Nanobody design against an ABM domain-containing protein from Planctomycetia

Target sequence: MICLAVTFVIKPASEDRAADCFRRLMEHSQSEPGCRMYLFHRCPTDPRKFFVYEQYDDEDALQAHNNSAHYAHYVRQELPPLVESVDLEKYVPL

Starting nanobody (VHH), numbered sequentially along the chain: EVQLVESGGGLVQAGGSLRLSCAASGSIKRILYMGWYRQAPGKQRVVVASISDDGSTYYSNSVKGRFTISRDNAKNTVYLQMNSLKPEDTAVYYCWLLIQKRKPYWGQGTQVTVSS

The two are predicted to dock like this:
Amino acid sequence: MICLAVTFVIKPASEDRAADCFRRLMEHSQSEPGCRMYLFHRCPTDPRKFFVYEQYDDEDALQAHNNSAHYAHYVRQELPPLVESVDLEKYVPL
Amino acid sequence: EVQLVESGGGLVQAGGSLRLSCAASGSIKRILYMGWYRQAPGKQRVVVASISDDGSTYYSNSVKGRFTISRDNAKNTVYLQMNSLKPEDTAVYYCWLLIQKRKPYWGQGTQVTVSS
Repeated sequence: MICLAVTFVIKPASEDRAADCFRRLMEHSQSEPGCRMYLFHRCPTDPRKFFVYEQYDDEDALQAHNNSAHYAHYVRQELPPLVESVDLEKYVPL
Repeated sequence: EVQLVESGGGLVQAGGSLRLSCAASGSIKRILYMGWYRQAPGKQRVVVASISDDGSTYYSNSVKGRFTISRDNAKNTVYLQMNSLKPEDTAVYYCWLLIQKRKPYWGQGTQVTVSS
């Protein structure tokens, strides 16, 4: 099992558009057969800060996510002009 | 800080080949992704190809099978081999870099023109 913890900081004035992208990305990602967890969160004290926790069965499941149509549309196309920074860390379960 | 130096663009006839290079310099601790976007006149900048730090690649459907992305980790350089070029590939090609905890970095762009 592969776990990802990803924090996005979004450019000022782009927060609502990014939130819409994140919500739609979450809806599609949760339908992937190999995706066990995909949950976006919005920081309650900083409207520009978002966090997603992701779990995949194995490396093949993660690659399927990265090559999906919804990943291409939201992560590769729509989000890059909205993002100020990304903090991505991989984990495995204890 | 990070600087990107792009090269390899130019004018080529349809069916021809070009190889783009983008070298990243500066204090770079962890590059998560390197890649190429392109922008045709009057159109939105769109992803062409990307490569992750573990070597996993992505290609847009319009270039799959014709373009090959690769990276040289020792030189922090990403390459795009463009074969079987079509007039529809005419665009400004931008190098793109995502570094852990940093903003995305964009190159200045290099013009690729494919004539009939």

All structures and outcomes here are computed, so every statement about binding is a prediction rather than a measurement.

1. P104A replaces a CDR3 proline that only grazes target P80, V83 and E84. The mutation is predicted to be beneficial and enters the parent sequence. A104 forms a backbone-to-backbone hydrogen bond with E84 on a target strand, probably because alanine has the amide hydrogen that proline lacks. Binder Y37 and W96 gain packing against target P80, while binder R30 loses its salt bridge to target E89.

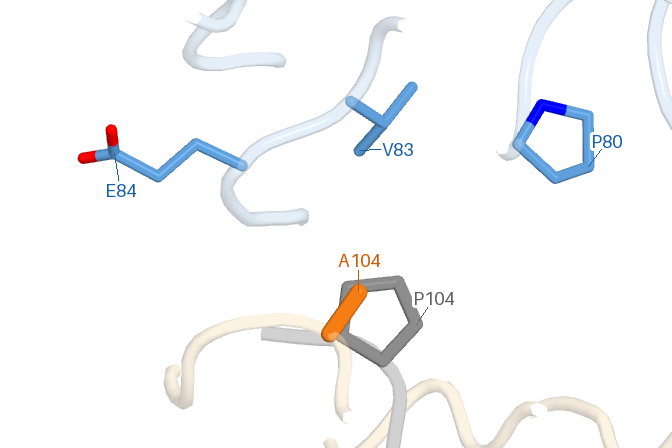
P104A beside target P80, V83 and E84, with the old side chain in gray, the new one in orange and target residues in blue. Here and below, any dashes link polar atoms that lie close in one sampled model; the text goes by what most predictions agree on, which may be fewer bonds.

2. D54S alters a CDR2 residue at the fringe of target Q63 and N66, and K103Y a CDR3 residue lightly touching target E84 and S85. The pair is expected to hurt. S54 has no steady contact, and Y103 packs against E84. Removing a positive charge near an acidic strand may outweigh that packing, but either mutation could be responsible.

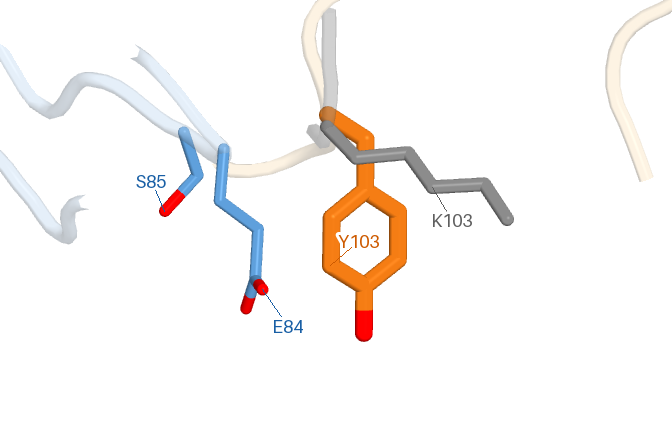
K103Y with target E84 and S85.

3. Q100K changes a CDR3 glutamine that lies against target D87 and L88, hydrogen bonding to D87 and the L88 backbone. By the model, this variant is far less likely to bind, and no reliable binding mode emerges. Although the nearby acids might seem to invite a lysine, the position appears to need the hydrogen bonding of a neutral amide more than a charge.

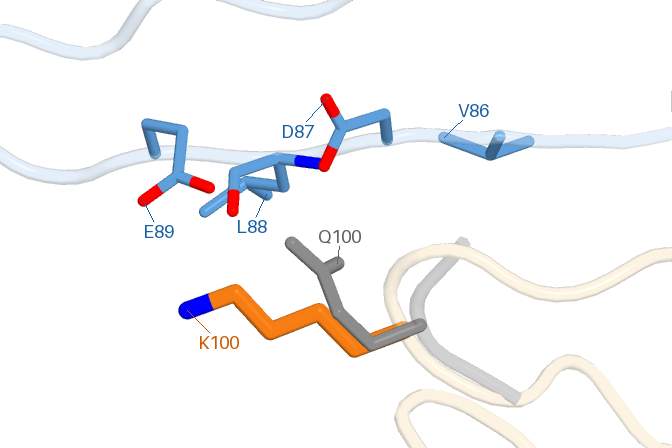
Q100K with target V86, D87, L88 and E89.

4. L32M and Y33L change CDR1 residues that brush target V86 and L88, and Y71 and R76, respectively. S50E replaces a CDR2 serine hydrogen bonded to R76, on a target helix. The combination is predicted to be strongly deleterious, leaving the complex poorly defined. Glutamate could in principle pair with arginine but may not fit here, and the CDR1 mutations may share the blame.

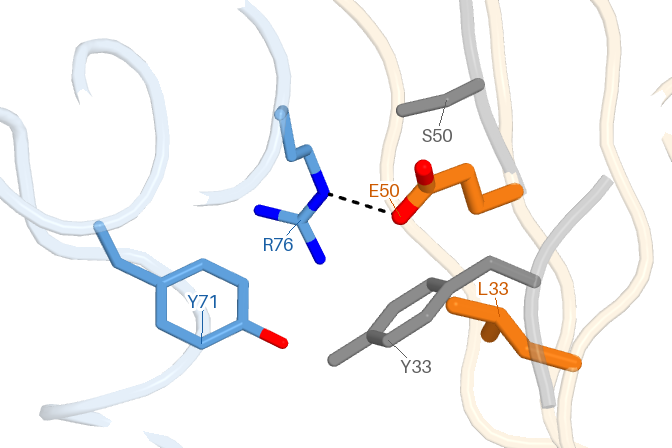
S50E and Y33L with target Y71 and R76.

5. R30V removes a CDR1 arginine that now only skims target L88, and S50R again replaces the serine bonded to target R76. The variant comes out far behind in the prediction, with no dependable placement on the target. A bulky positive side chain facing R76 is a plausible cause, though it is not tested apart from R30V.

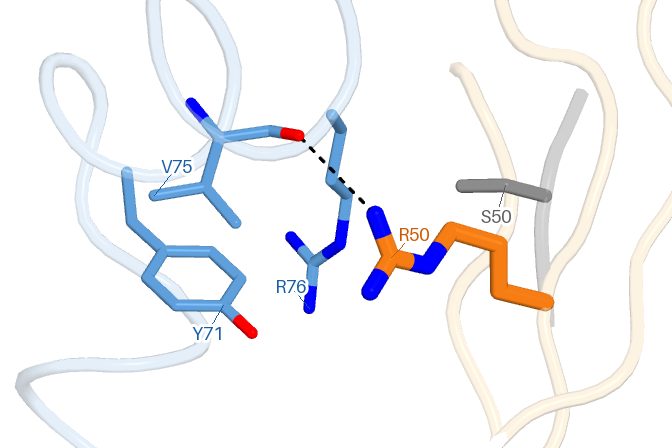
S50R with target Y71, V75 and R76.

6. Y33I, S50V and I99V change the tyrosine near target Y71 and R76, the serine bonded to R76, and a CDR3 residue just reaching target V86. Together they are expected to reduce affinity. I33 and V99 make only marginal contact, V50 packs against R76 without a hydrogen bond, and binder S56 loses its bond to target Q63. The loss of polar contacts may explain the decline.

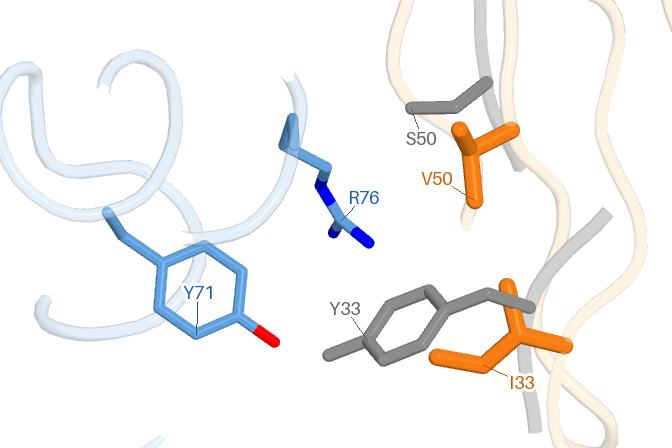
Y33I and S50V with target Y71 and R76.

7. Q100N shortens the amide that bonds to target D87 and the L88 backbone, and K103P replaces the lysine at the edge of target E84 and S85. This pair is predicted to enhance affinity, and both mutations are carried forward. N100 keeps the L88 bond and packing but releases D87, which gains a salt bridge with binder K101. P103 makes little contact and may instead stiffen the loop, though the two contributions cannot be separated.

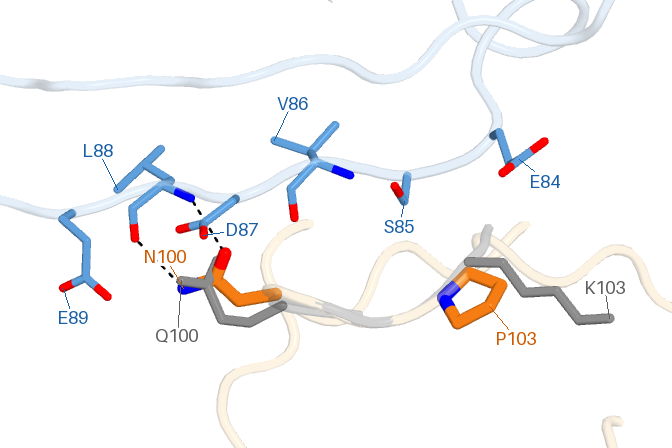
Q100N and K103P with target residues E84 through E89.

8. Y33F removes the hydroxyl from a CDR1 ring that now rests on target R76. It is predicted to be neutral, so the parent sequence stays as it is. F33 rests on R76 too, suggesting that the hydroxyl adds little.

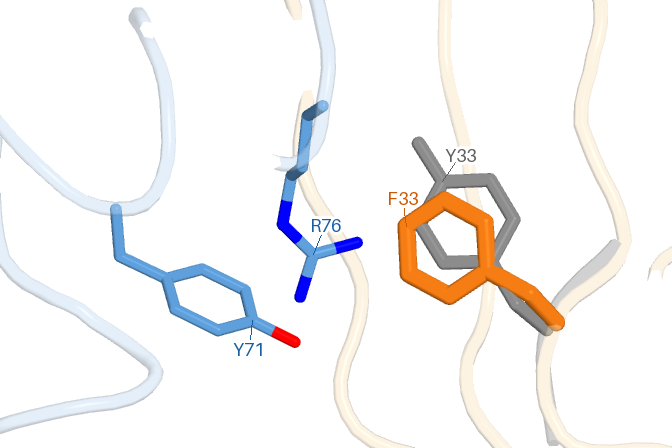
Y33F with target Y71 and R76.

9. I31L, Y33F and I99M alter a CDR1 residue with no steady contact, the ring on target R76, and the residue grazing target V86. The variant comes out about level in the prediction and is not retained. F33 reaches target Y71 as well as R76, and binder L32 packs against V86, while L31 and M99 remain peripheral. Added packing does not necessarily improve the prediction.

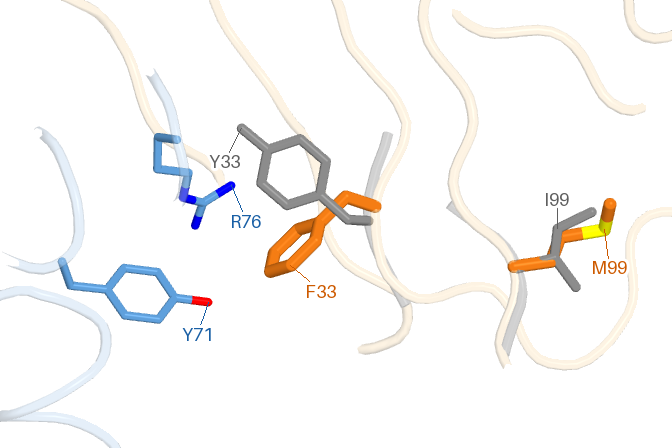
Y33F and I99M with target Y71 and R76.

10. P103V replaces the CDR3 proline that lightly touches target E84 and S85. The model makes this variant less likely to bind. V103 touches the same residues just as lightly, but the salt bridge from binder K101 to target D87 disappears. Proline probably helps by shaping the loop so that K101 meets its partner.

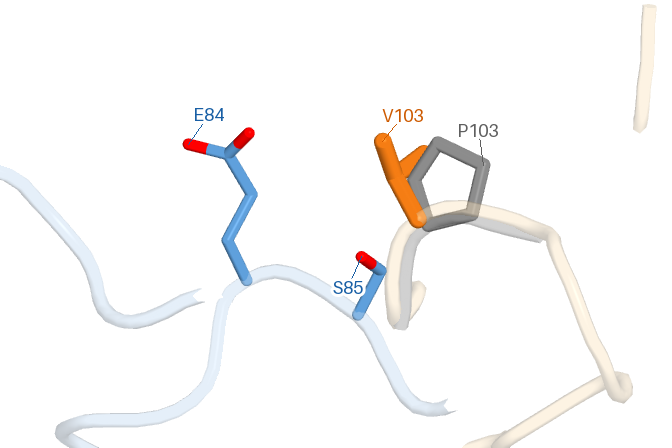
P103V with target E84 and S85.

11. Y33W enlarges the ring lying on target R76. The mutation is predicted to be deleterious. W33 packs against target V75 instead, and its double ring may fit this part of the helix less well than the single ring of tyrosine or phenylalanine.

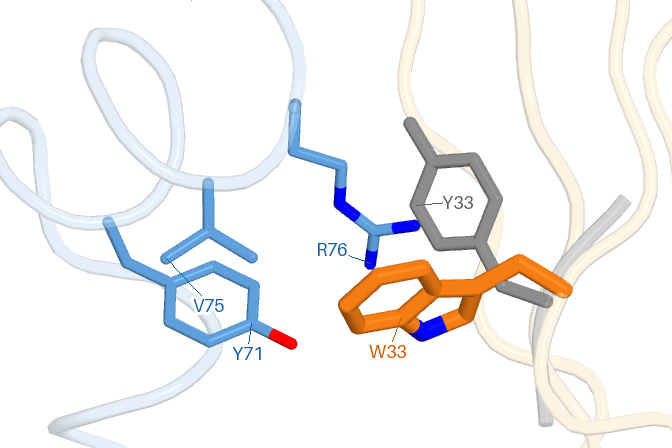
Y33W with target Y71, V75 and R76.

12. Y33F, M34I and I99M change the ring on target R76, its CDR1 neighbor with no steady contact, and the residue skimming target V86. The variant comes out ahead in the prediction and becomes the parent sequence. F33 now packs against target Y71 and V75, while I34 stays off the target and M99 remains marginal. Since Y33F and I99M were part of neutral variant 9, I34 may help by positioning the ring, but it is never tested alone.

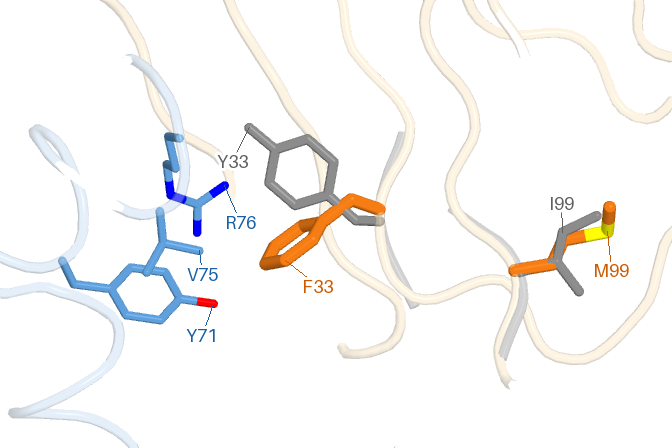
Y33F and I99M with target Y71, V75 and R76.

13. L32I and L98I swap the CDR1 and CDR3 leucines that pack against target V86, and Y58R replaces a CDR2 ring lying across target A72 and R76. These mutations are expected to hurt substantially. Both isoleucines still contact V86, and R58 hydrogen bonds to target N67 and the N66 backbone while still touching R76. However, binder F33 loses target Y71 and V75, and binder K101 loses its salt bridge to target D87. The new bonds seem a poor exchange for those contacts.

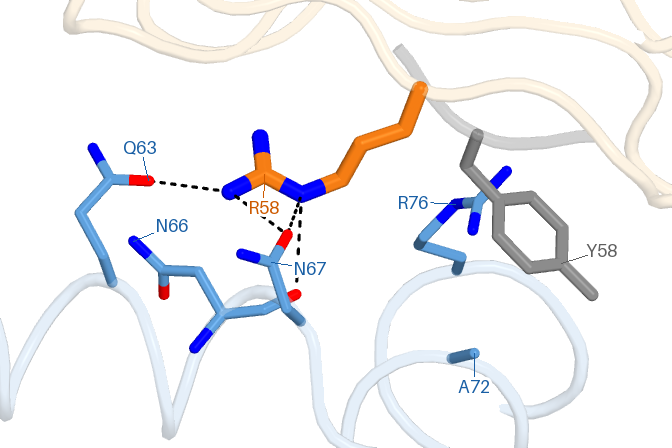
Y58R with target Q63, N66, N67, A72 and R76.

14. S56G, Y58R and N100A replace a CDR2 serine brushing target R76, the ring on target A72 and R76, and the amide bonded to target L88. A large reduction in affinity is predicted. G56 loses contact, R58 bonds to target N67 but brings its positive charge close to R76, and A100 only grazes target V86. Binder F33 again loses its packing, and binder K101 loses its backbone bond to V86. Disruption at both helix and strand probably accounts for the size of the loss.

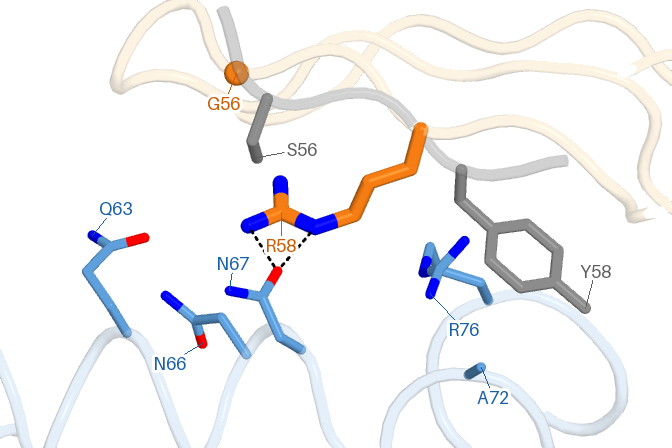
Y58R and S56G with target Q63, N66, N67, A72 and R76.

15. Y58L again replaces the ring on target A72 and R76. In CDR3, K101R changes the lysine that bonds to the target V86 backbone and pairs with D87 and E89, and R102G removes a side chain skimming target E84 to V86. By the model, binding becomes less likely. R101 preserves the lysine's interactions and L58 still packs on the helix, but framework V46 and V47 lose contacts with target R76 and Q77. A shift in how the nanobody sits may be the cost, though no single mutation can be blamed.

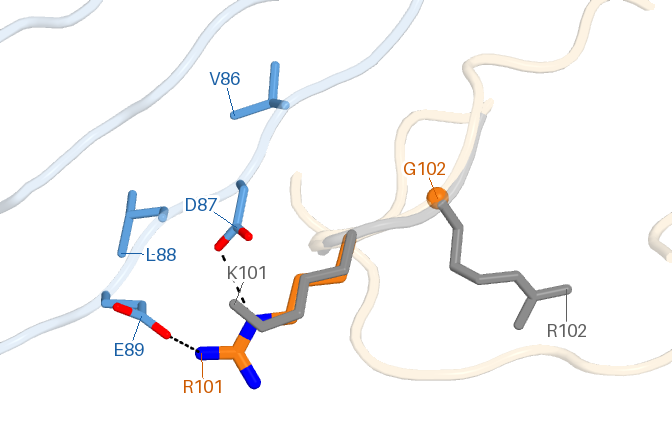
K101R and R102G with target V86, D87, L88 and E89.

16. D53G removes a CDR2 side chain that has no steady target contact. The predicted effect is neutral, and the parent sequence is unchanged. G53 also stays clear of the target, consistent with a position outside the interface.

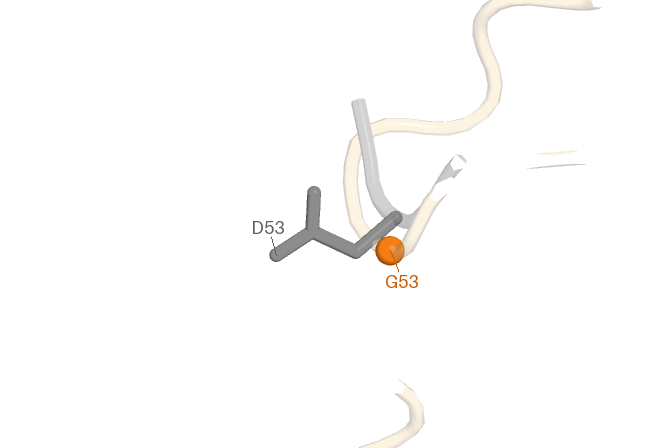
D53G, with no target residue close enough to be drawn.

17. I31L in CDR1 joins D53G and T57L in CDR2, all at positions without steady target contact. The combination is expected to help and is adopted as the parent sequence. None of the new residues engages the target, but binder S52 gains a hydrogen bond to target R76. A subtle rearrangement of CDR2 could be responsible. D53G alone was neutral, so the gain seems to need at least one of the leucines.

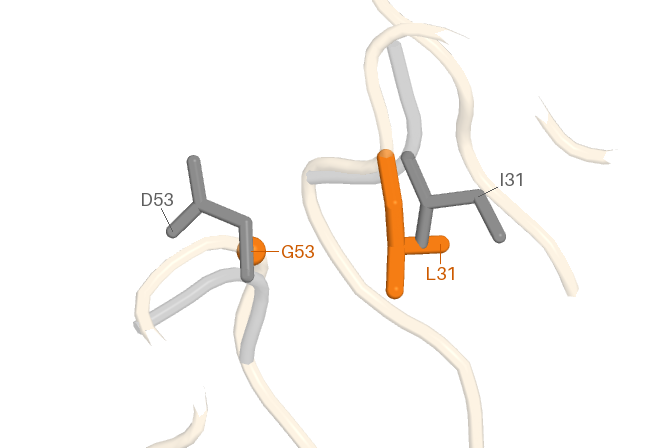
I31L and D53G, with no target residue close enough to be drawn.

18. I34V trims a CDR1 residue that lies off the target, while M99R and R102S change CDR3 residues at the margins of target V86 and of E84 to V86, respectively. The variant falls behind in the prediction. The new residues are just as peripheral, but binder F33 moves from target Y71 and V75 back to R76, and binder D54 bonds to target N66. This fits a role for I34 in positioning the ring, although the CDR3 mutations may also matter.

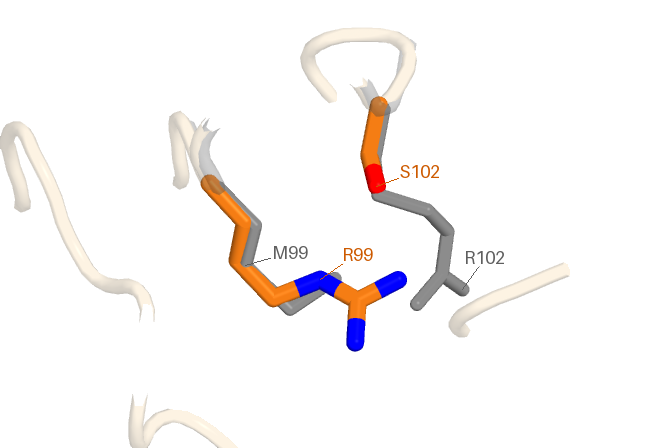
R102S and M99R, with no target residue close enough to be drawn.

The best design is variant 17, which carries I31L, Y33F, M34I, D53G, T57L, I99M, Q100N, K103P and P104A. It comes out far ahead of the starting nanobody in the prediction, with a confidently modelled interface.

Final sequence: EVQLVESGGGLVQAGGSLRLSCAASGSIKRLLFIGWYRQAPGKQRVVVASISGDGSLYYSNSVKGRFTISRDNAKNTVYLQMNSLKPEDTAVYYCWLLMNKRPAYWGQGTQVTVSS

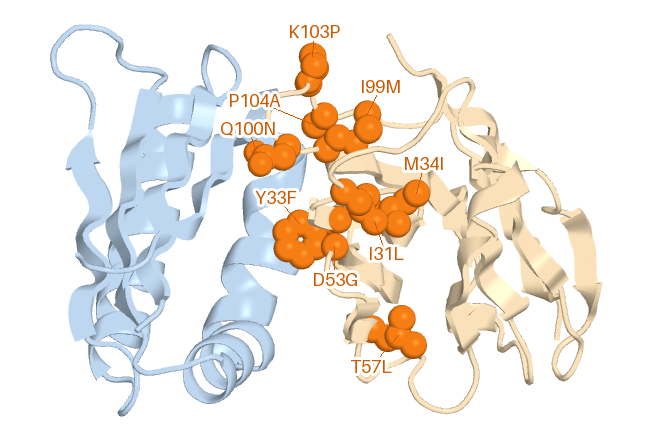
The final complex, with the target in pale blue, the binder in pale orange and side chains that differ from the start as orange spheres.

The predictions favor a binder that holds both the target strand from E84 to E89 and the helical surface around R76. Along the strand, they favor backbone hydrogen bonds: binder A104 to target E84 and binder K101 to target V86. Position 100 does best with a neutral amide bonded to the target L88 backbone, and position 101 with a positive side chain for target D87 and E89. Proline suits position 103, whereas 104 appears to need a free backbone amide. Binder L32 and L98 provide hydrophobic cover for target V86.

On the helix, the preferred arrangement surrounds target R76 with small hydrogen-bonding serines at binder positions 50 and 52 and the ring of Y58, which also covers target A72. A single aromatic ring at 33 meets target Y71 and V75, perhaps supported by I34. The framework contributes too: binder Y37, R45, V46 and V47 engage target R76 and Q77, while Y37, W96 and W106 pack against target P80.

The clearest things to avoid, judging by single mutations in the model, are lysine at 100, tryptophan at 33, valine at 103 and a return to proline at 104. Charged residues at 50 and arginine at 58 appear only in combinations, but each of those is predicted to be strongly deleterious.